Client: The target is a ParB/Sulfiredoxin domain-containing protein from Alphaproteobacteria: MQTLKIKRYRVPVIGLQKHVDPLKGRLWGCDAITEAEIRTAVAARQFETEAWDSASANLQGPSGRDFHIRRVAHFVESGLPNDKHSIQLDLQRQPDGSEIGVMNGNHRIAAAIVRGDAHVEALLYVWDRVDISRLLPGAVET

The starting binder is an antibody Fv: VH: EVQLQQSGAELVKPGASVKLSCTASGFTLTDEYIHWVKQRPEQGLEWIGRIDPSYGSTKYDPKFQGKATITADTSSNSAYLQLSSLTSEDTAVYYCSREDTPPGLAYWGQGTLVTVSA VL: DIQMTQSPSSLSASLGGKVTITCKASQDIKHFVAWYQHKPGKGPRLLIHYVLLLAPGIPSRFSGSGSGRDYSFSISNLEPEDIATYYCLQYYSGTTFGGGTKLEIK

In silico complex, binder last:
Amino acid sequence: MQTLKIKRYRVPVIGLQKHVDPLKGRLWGCDAITEAEIRTAVAARQFETEAWDSASANLQGPSGRDFHIRRVAHFVESGLPNDKHSIQLDLQRQPDGSEIGVMNGNHRIAAAIVRGDAHVEALLYVWDRVDISRLLPGAVET
Amino acid sequence: EVQLQQSGAELVKPGASVKLSCTASGFTLTDEYIHWVKQRPEQGLEWIGRIDPSYGSTKYDPKFQGKATITADTSSNSAYLQLSSLTSEDTAVYYCSREDTPPGLAYWGQGTLVTVSA
Amino acid sequence: DIQMTQSPSSLSASLGGKVTITCKASQDIKHFVAWYQHKPGKGPRLLIHYVLLLAPGIPSRFSGSGSGRDYSFSISNLEPEDIATYYCLQYYSGTTFGGGTKLEIK
Repeated sequence: MQTLKIKRYRVPVIGLQKHVDPLKGRLWGCDAITEAEIRTAVAARQFETEAWDSASANLQGPSGRDFHIRRVAHFVESGLPNDKHSIQLDLQRQPDGSEIGVMNGNHRIAAAIVRGDAHVEALLYVWDRVDISRLLPGAVET
Repeated sequence: EVQLQQSGAELVKPGASVKLSCTASGFTLTDEYIHWVKQRPEQGLEWIGRIDPSYGSTKYDPKFQGKATITADTSSNSAYLQLSSLTSEDTAVYYCSREDTPPGLAYWGQGTLVTVSA
Repeated sequence: DIQMTQSPSSLSASLGGKVTITCKASQDIKHFVAWYQHKPGKGPRLLIHYVLLLAPGIPSRFSGSGSGRDYSFSISNLEPEDIATYYCLQYYSGTTFGGGTKLEIK
């Protein structure tokens, strides 16, 4: 019988980035997004406050790239919410071979990378036999 | 204790508009998304839309675009659903719900019956 | 937009028995499925989210499984309180309920 538990952790961004880097664009089907592009959007106040909605065909692939820039810029400017819209990580092997899936929070993870944050708060979906300290060294249960 | 208290039943005429309220207690409205759901006896549950009260941003199911308007008033800790150009198809119970993290509509109001009758 | 096709629309079962309800999504929804119980005069009750995670206070006789487009929900050891309508919900892109399944216990 497979079991799953949800645990709240403070996760080092450097360690998380080894598994997940949304700025590379592959997840969104677009060219890599640079820190400079995000900072330019922040300076121009080009923010997207609406959550990602994959129902719009223009939000996946090259045509969605500008939306992702504005969405990341929003979180860079406003900060990452701690009690609302939690980052959620699925600690199991993904089809592409990565060991962590992002259930929610790709734009916030990207924003944390751009901001240079040391940690993010996340809910970890922890399956049987998962060794958290191996996958995410320095992560601390909170 | 987390509660969502909805306004009372409405009896309205076709063509009119109605505004339903959903008042939060035990939490601050801006903490979470607020969703609205329609329930007709023969049609089941239908998601109408949601609001992020922090920013006032909304999303709607396409079939409710132009029919429904969701708003929030942080000073009264309340969310609202306005339904316009009422027809008999709008006769239903309307629920508000708080989206919890992890994701899920875990807290629900008691529902508001809207009856559209000539 | 994502469609959720729930079946059956109604079913009848004996106390202590087991029932299974299915939902098929129009596209891969990546485990973003929840199951709700709805009784007249009350708001819906969250039973299961993320395919298999029980909501707080929900007994383990409720279970879920599935992947891709195909998801299942089961109730074992049926009790009289389980008389209700059950809904799947996808939350991968937008939010869509299935058509519902009315459960009767004979």

Where do they meet?

Consultant: With each chain numbered sequentially, the heavy-chain CDRs gather around target loop residues K84 and H85, also reaching T49, D53, helix residue H74 and strand residues I6 and Q88. The light chain covers a largely hydrophobic strand surface of target L4, I6, M103 and Y125, and hydrogen bonds to D90. All structures and outcomes here come from comparing computed models, not from measurement.

Client: What about heavy-chain E32Y + heavy-chain T101V + light-chain H31Y? E32 grazes target K84, T101 brushes H85, S86 and L123, and H31 has no steady contact.

Consultant: This mutant ranks far higher and becomes the working design. V101 packs against target K84, while Y32 only skims K84 and Y31 skims Q92. Light-chain S93 gains contact with target A55, though heavy-chain D31 nears the like-charged target D83. Valine may suit the lysine's hydrocarbon stem, but no single replacement can take the credit.

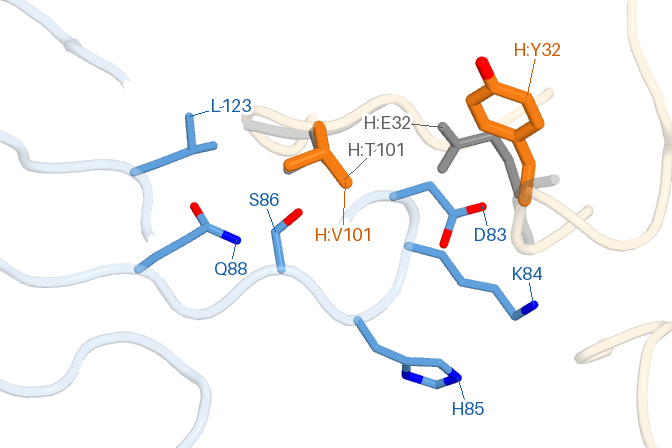
Heavy-chain T101V + E32Y near target K84, H85 and Q88, with old side chains gray, new ones orange and target residues blue. Here and below, any dashes link polar atoms that lie close in one sampled model; a bond that most other predictions lack is treated as absent in the text.

Client: And heavy-chain Y33I + D52Y + Y55L? Y33 lies against target K84, D52 forms a salt bridge with it, and Y55 rests on T49 and H74.

Consultant: The combination is predicted to be strongly deleterious. No reliable pose emerges, so new contacts are unknown. Removing an acid and two rings may undermine both patches.

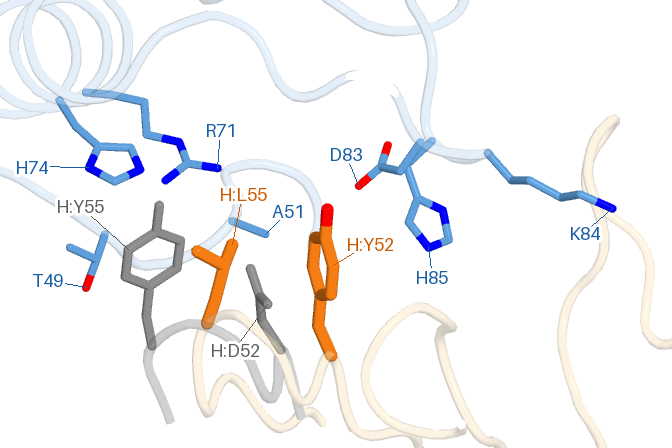
Heavy-chain Y55L + D52Y near target T49, H74 and K84.

Client: Suppose only heavy-chain Y55T changes, at the contact with target T49 and H74?

Consultant: It ranks lower. Threonine keeps T49 but loses H74, probably because it is too short to span loop and helix.

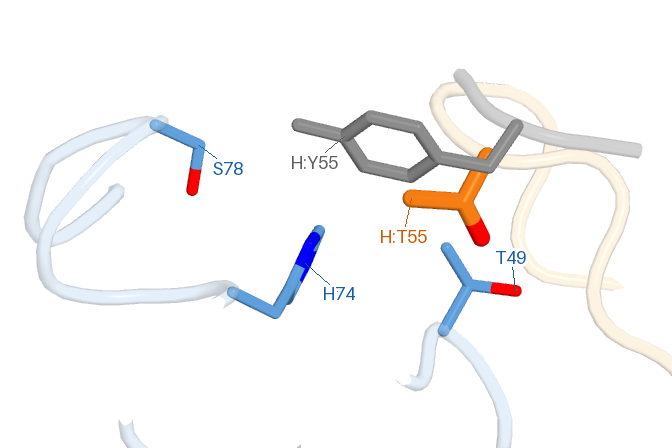
Heavy-chain Y55T with target T49, H74 and S78.

Client: In CDR-H3, heavy-chain P103 sits against target Q88. How does P103K fare?

Consultant: It is predicted to be deleterious. Lysine finds no stable partner, and three other contacts disappear: heavy-chain K59's salt bridge to target D53, light-chain Y50's hydrogen bond to D90, and light-chain L53's packing against Y125. Proline's rigidity may help seat both chains.

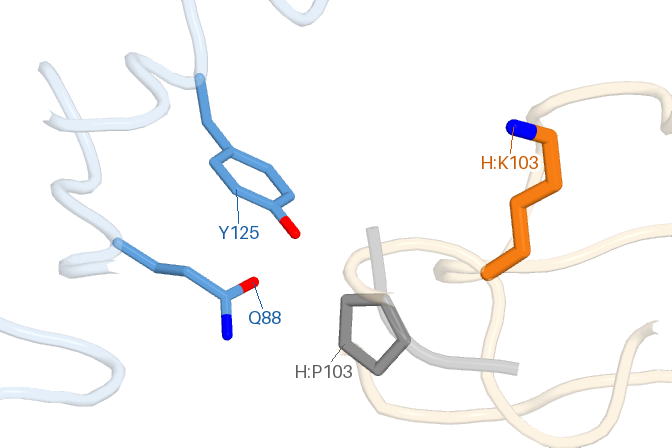
Heavy-chain P103K with target Q88 and Y125.

Client: What of light-chain L53R, where the CDR-L2 leucine touches target L4, I6 and Y125?

Consultant: That ranks far lower, and the antibody cannot be placed with confidence. A charge would likely be costly to bury in this hydrophobic patch.

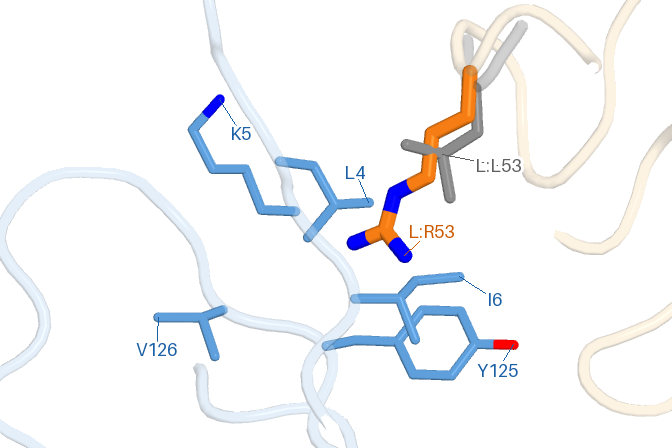
Light-chain L53R overlaid on the working design's pose, near target L4, I6 and Y125.

Client: Consider heavy-chain T30S + heavy-chain Y55H + light-chain F32Y. The T30 backbone hydrogen bonds to target K84, Y55 meets T49 and H74, and F32 meets M103.

Consultant: Together they are predicted to be strongly deleterious. The pose is too uncertain to explain why, and the three effects cannot be separated, conservative as each replacement looks.

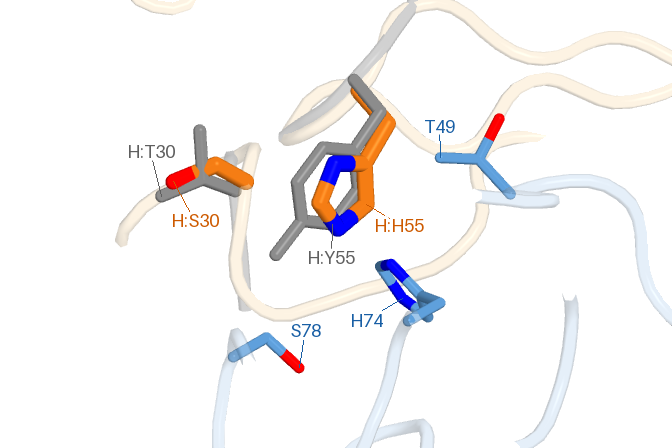
Heavy-chain Y55H + T30S overlaid on the working design's pose, near target T49, H74 and S78.

Client: Light-chain Y50 contacts target L4, M103 and Y125 and hydrogen bonds to D90. What does Y50R do?

Consultant: The mutant ranks lower. Arginine keeps those packing partners and forms a salt bridge with D90, and light-chain Y31 gains target W127. However, light-chain L53 loses Y125 and S93 loses A55. An aromatic ring probably suits this mostly nonpolar surface better than a charge.

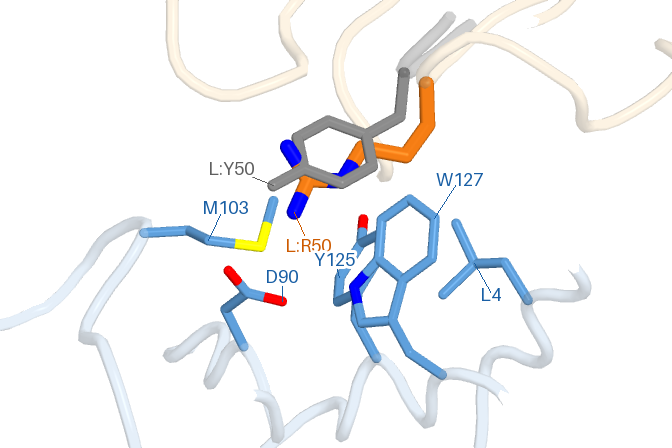
Light-chain Y50R among target L4, D90, M103 and Y125.

Client: And heavy-chain D52L, at the CDR-H2 salt bridge to target K84?

Consultant: It ranks far lower, with no dependable pose. Leucine is close to aspartate in size but cannot pair with lysine's charge, which suggests the acid matters.

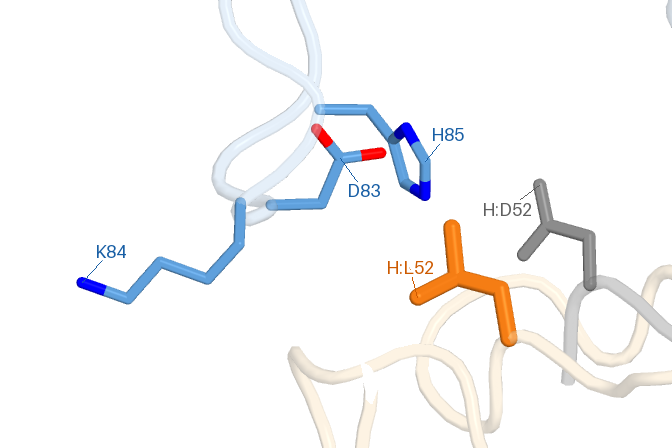
Heavy-chain D52L beside target D83, K84 and H85.

Client: How about light-chain L53Y, replacing the leucine on target L4, I6 and Y125?

Consultant: The predicted effect is deleterious. Tyrosine retains L4 and I6 but trades Y125 for K5, and light-chain S93 loses target A55. With arginine also ranking lower, a compact aliphatic side chain seems the better fit.

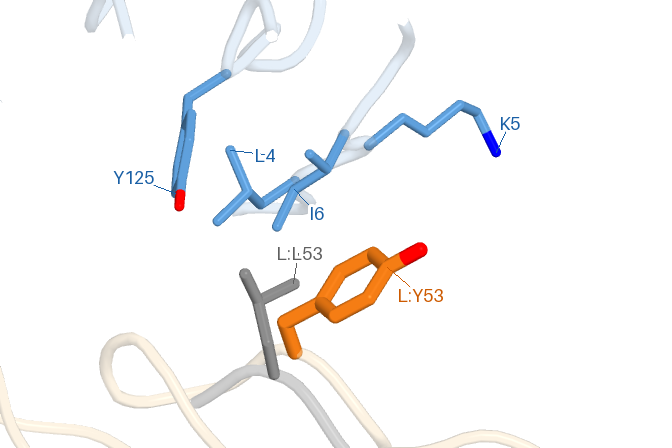
Light-chain L53Y with target L4, K5, I6 and Y125.

Client: Heavy-chain R50 only grazes target A51. What happens with R50E?

Consultant: It ranks lower. The glutamate makes no lasting contact; heavy-chain S57 gains target E50, while heavy-chain D52 loses its packing against K84. An acid may be unwelcome near the target loop carrying E50 and D53.

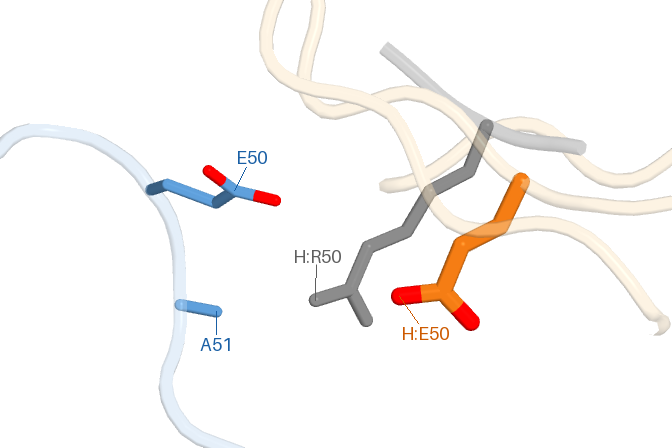
Heavy-chain R50E near target E50 and A51.

Client: And heavy-chain Y33F, where the CDR-H1 ring leans on target K84?

Consultant: That is predicted to be neutral, so tyrosine stays. Phenylalanine contacts K84 and H85, light-chain S93 gains a hydrogen bond to the target A55 backbone, and heavy-chain D52 loses packing against K84. The hydroxyl appears dispensable.

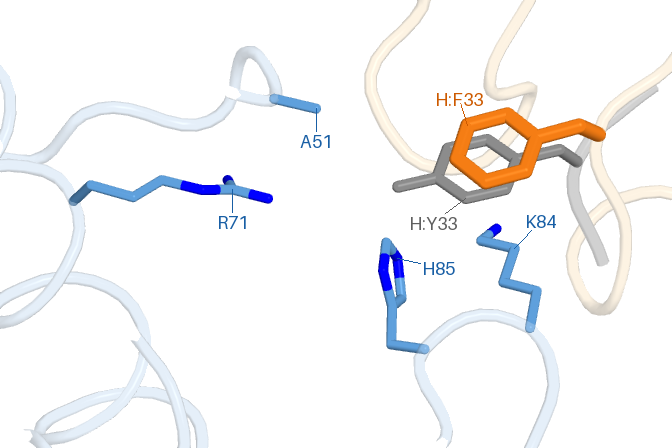
Heavy-chain Y33F near target K84 and H85.

Client: What if heavy-chain D52S puts a small polar residue at the salt bridge to target K84?

Consultant: A strongly deleterious effect is predicted, and the pose is unresolved. Neither serine nor leucine substitutes for aspartate, pointing to a need for negative charge.

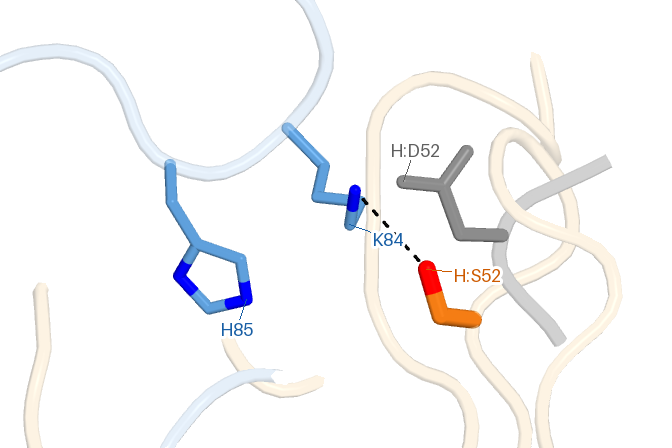
Heavy-chain D52S with target K84 and H85.

Client: Light-chain L52 rests on target L4. How does L52Y compare?

Consultant: It ranks far lower. Tyrosine contacts target W127 instead, while heavy-chain Y55 loses T49 and light-chain S93 loses A55. The bulkier ring may shift the antibody enough to disturb distant contacts.

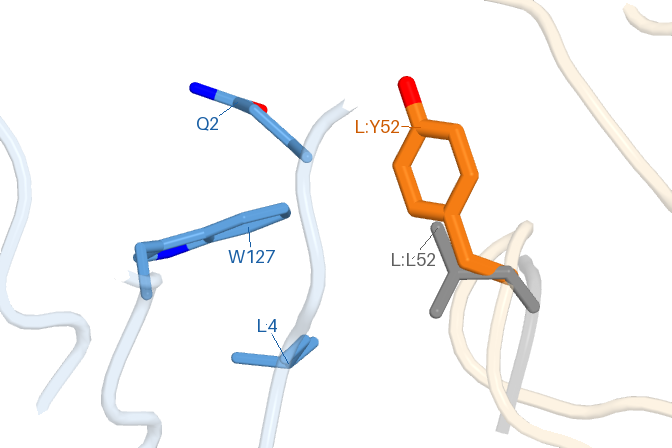
Light-chain L52Y with target Q2, L4 and W127.

Client: Heavy-chain S54 hydrogen bonds to target K84. What about S54E?

Consultant: This is predicted to be beneficial and joins the working design. The hydrogen bond becomes a salt bridge, and heavy-chain K59 gains a hydrogen bond to the target A51 backbone. A second acid alongside heavy-chain D52 plausibly complements K84 more fully.

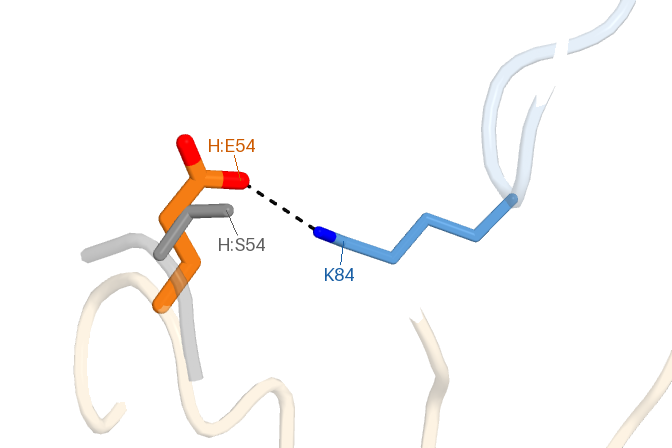
Heavy-chain S54E beside target K84.

Client: And heavy-chain K59F, replacing the lysine that bonds to the target A51 backbone?

Consultant: It ranks higher and is carried forward. Phenylalanine packs against target D53, which gains a salt bridge with heavy-chain R50 but loses a hydrogen bond from light-chain S93. Heavy-chain D52 also loses packing against K84, while keeping its salt bridge. The ring contact and new charge pair probably outweigh those losses.

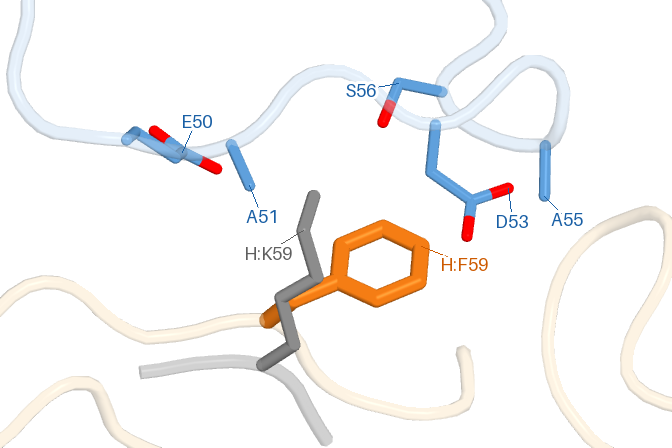
Heavy-chain K59F near target A51, D53 and A55.

Client: Light-chain K30, in CDR-L1, has no consistent target contact. What does K30R bring?

Consultant: The ranking is about the same, and lysine stays. Arginine hydrogen bonds to target Q94, but a bond at the interface's edge may offer little over contact with water.

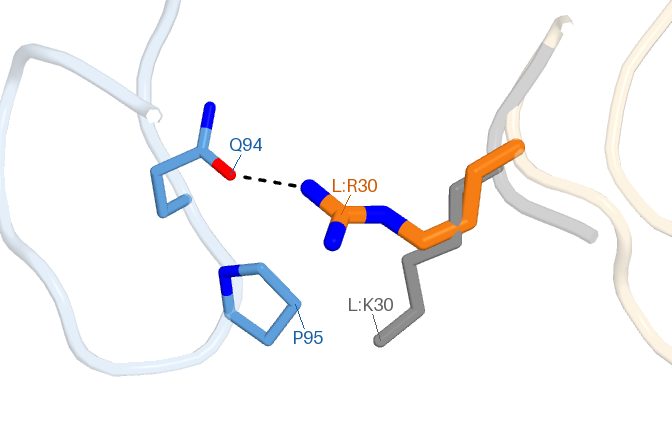
Light-chain K30R with target Q94 and P95.

Client: And light-chain Y31L, where tyrosine now lies against target Q92 and W127?

Consultant: It is predicted to be neutral and is not adopted. Leucine keeps W127 and loses Q92, suggesting that the Q92 contact contributes little.

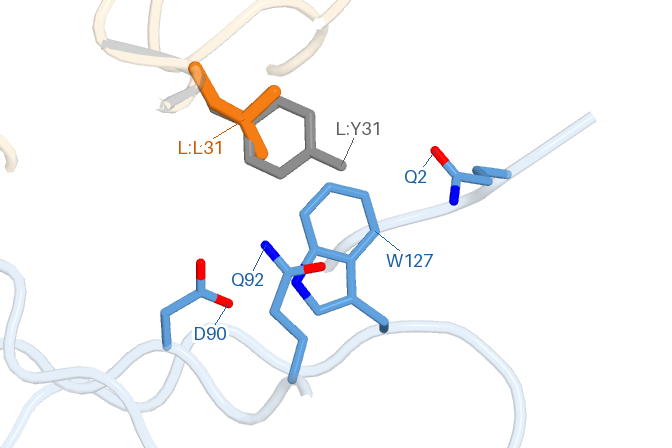
Light-chain Y31L near target Q92 and W127.

Client: Which design ranks highest overall?

Consultant: The one with heavy-chain E32Y + S54E + K59F + T101V and light-chain H31Y. It ranks far higher than the start, and its interface is confidently predicted.

Its sequence is: VH: EVQLQQSGAELVKPGASVKLSCTASGFTLTDYYIHWVKQRPEQGLEWIGRIDPEYGSTFYDPKFQGKATITADTSSNSAYLQLSSLTSEDTAVYYCSREDVPPGLAYWGQGTLVTVSA VL: DIQMTQSPSSLSASLGGKVTITCKASQDIKYFVAWYQHKPGKGPRLLIHYVLLLAPGIPSRFSGSGSGRDYSFSISNLEPEDIATYYCLQYYSGTTFGGGTKLEIK

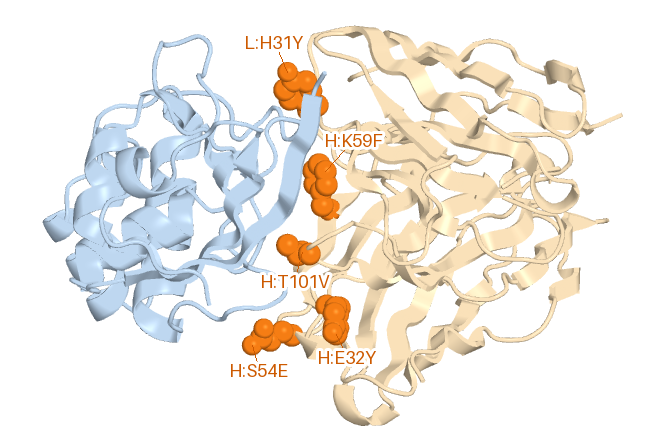
The whole final complex, with the target pale blue, the binder pale orange and side chains that differ from the start as orange spheres.

Client: What does this target want from a binder?

Consultant: The predictions favor surrounding target K84 with acids at heavy-chain 52 and 54 and an aromatic ring, tyrosine or phenylalanine, at 33. Heavy-chain V101 packs there too, though its own contribution is not isolated. They also favor heavy-chain Y55 spanning target T49 and H74, heavy-chain R50 and F59 meeting target D53, and proline at heavy-chain 103.

On the hydrophobic strands around target L4, I6, M103 and Y125, they favor light-chain Y50 with leucines at 52 and 53. Light-chain 30 and 31 appear more tolerant, accepting arginine and leucine respectively.

They argue against removing the charge at heavy-chain 52, reversing it at heavy-chain 50, shortening heavy-chain 55, placing arginine at light-chain 50 or 53, or enlarging either light-chain leucine to tyrosine. A new salt bridge is expected to help where it builds on the existing fit, as at target K84, but may not repay disturbed packing, as at target D90.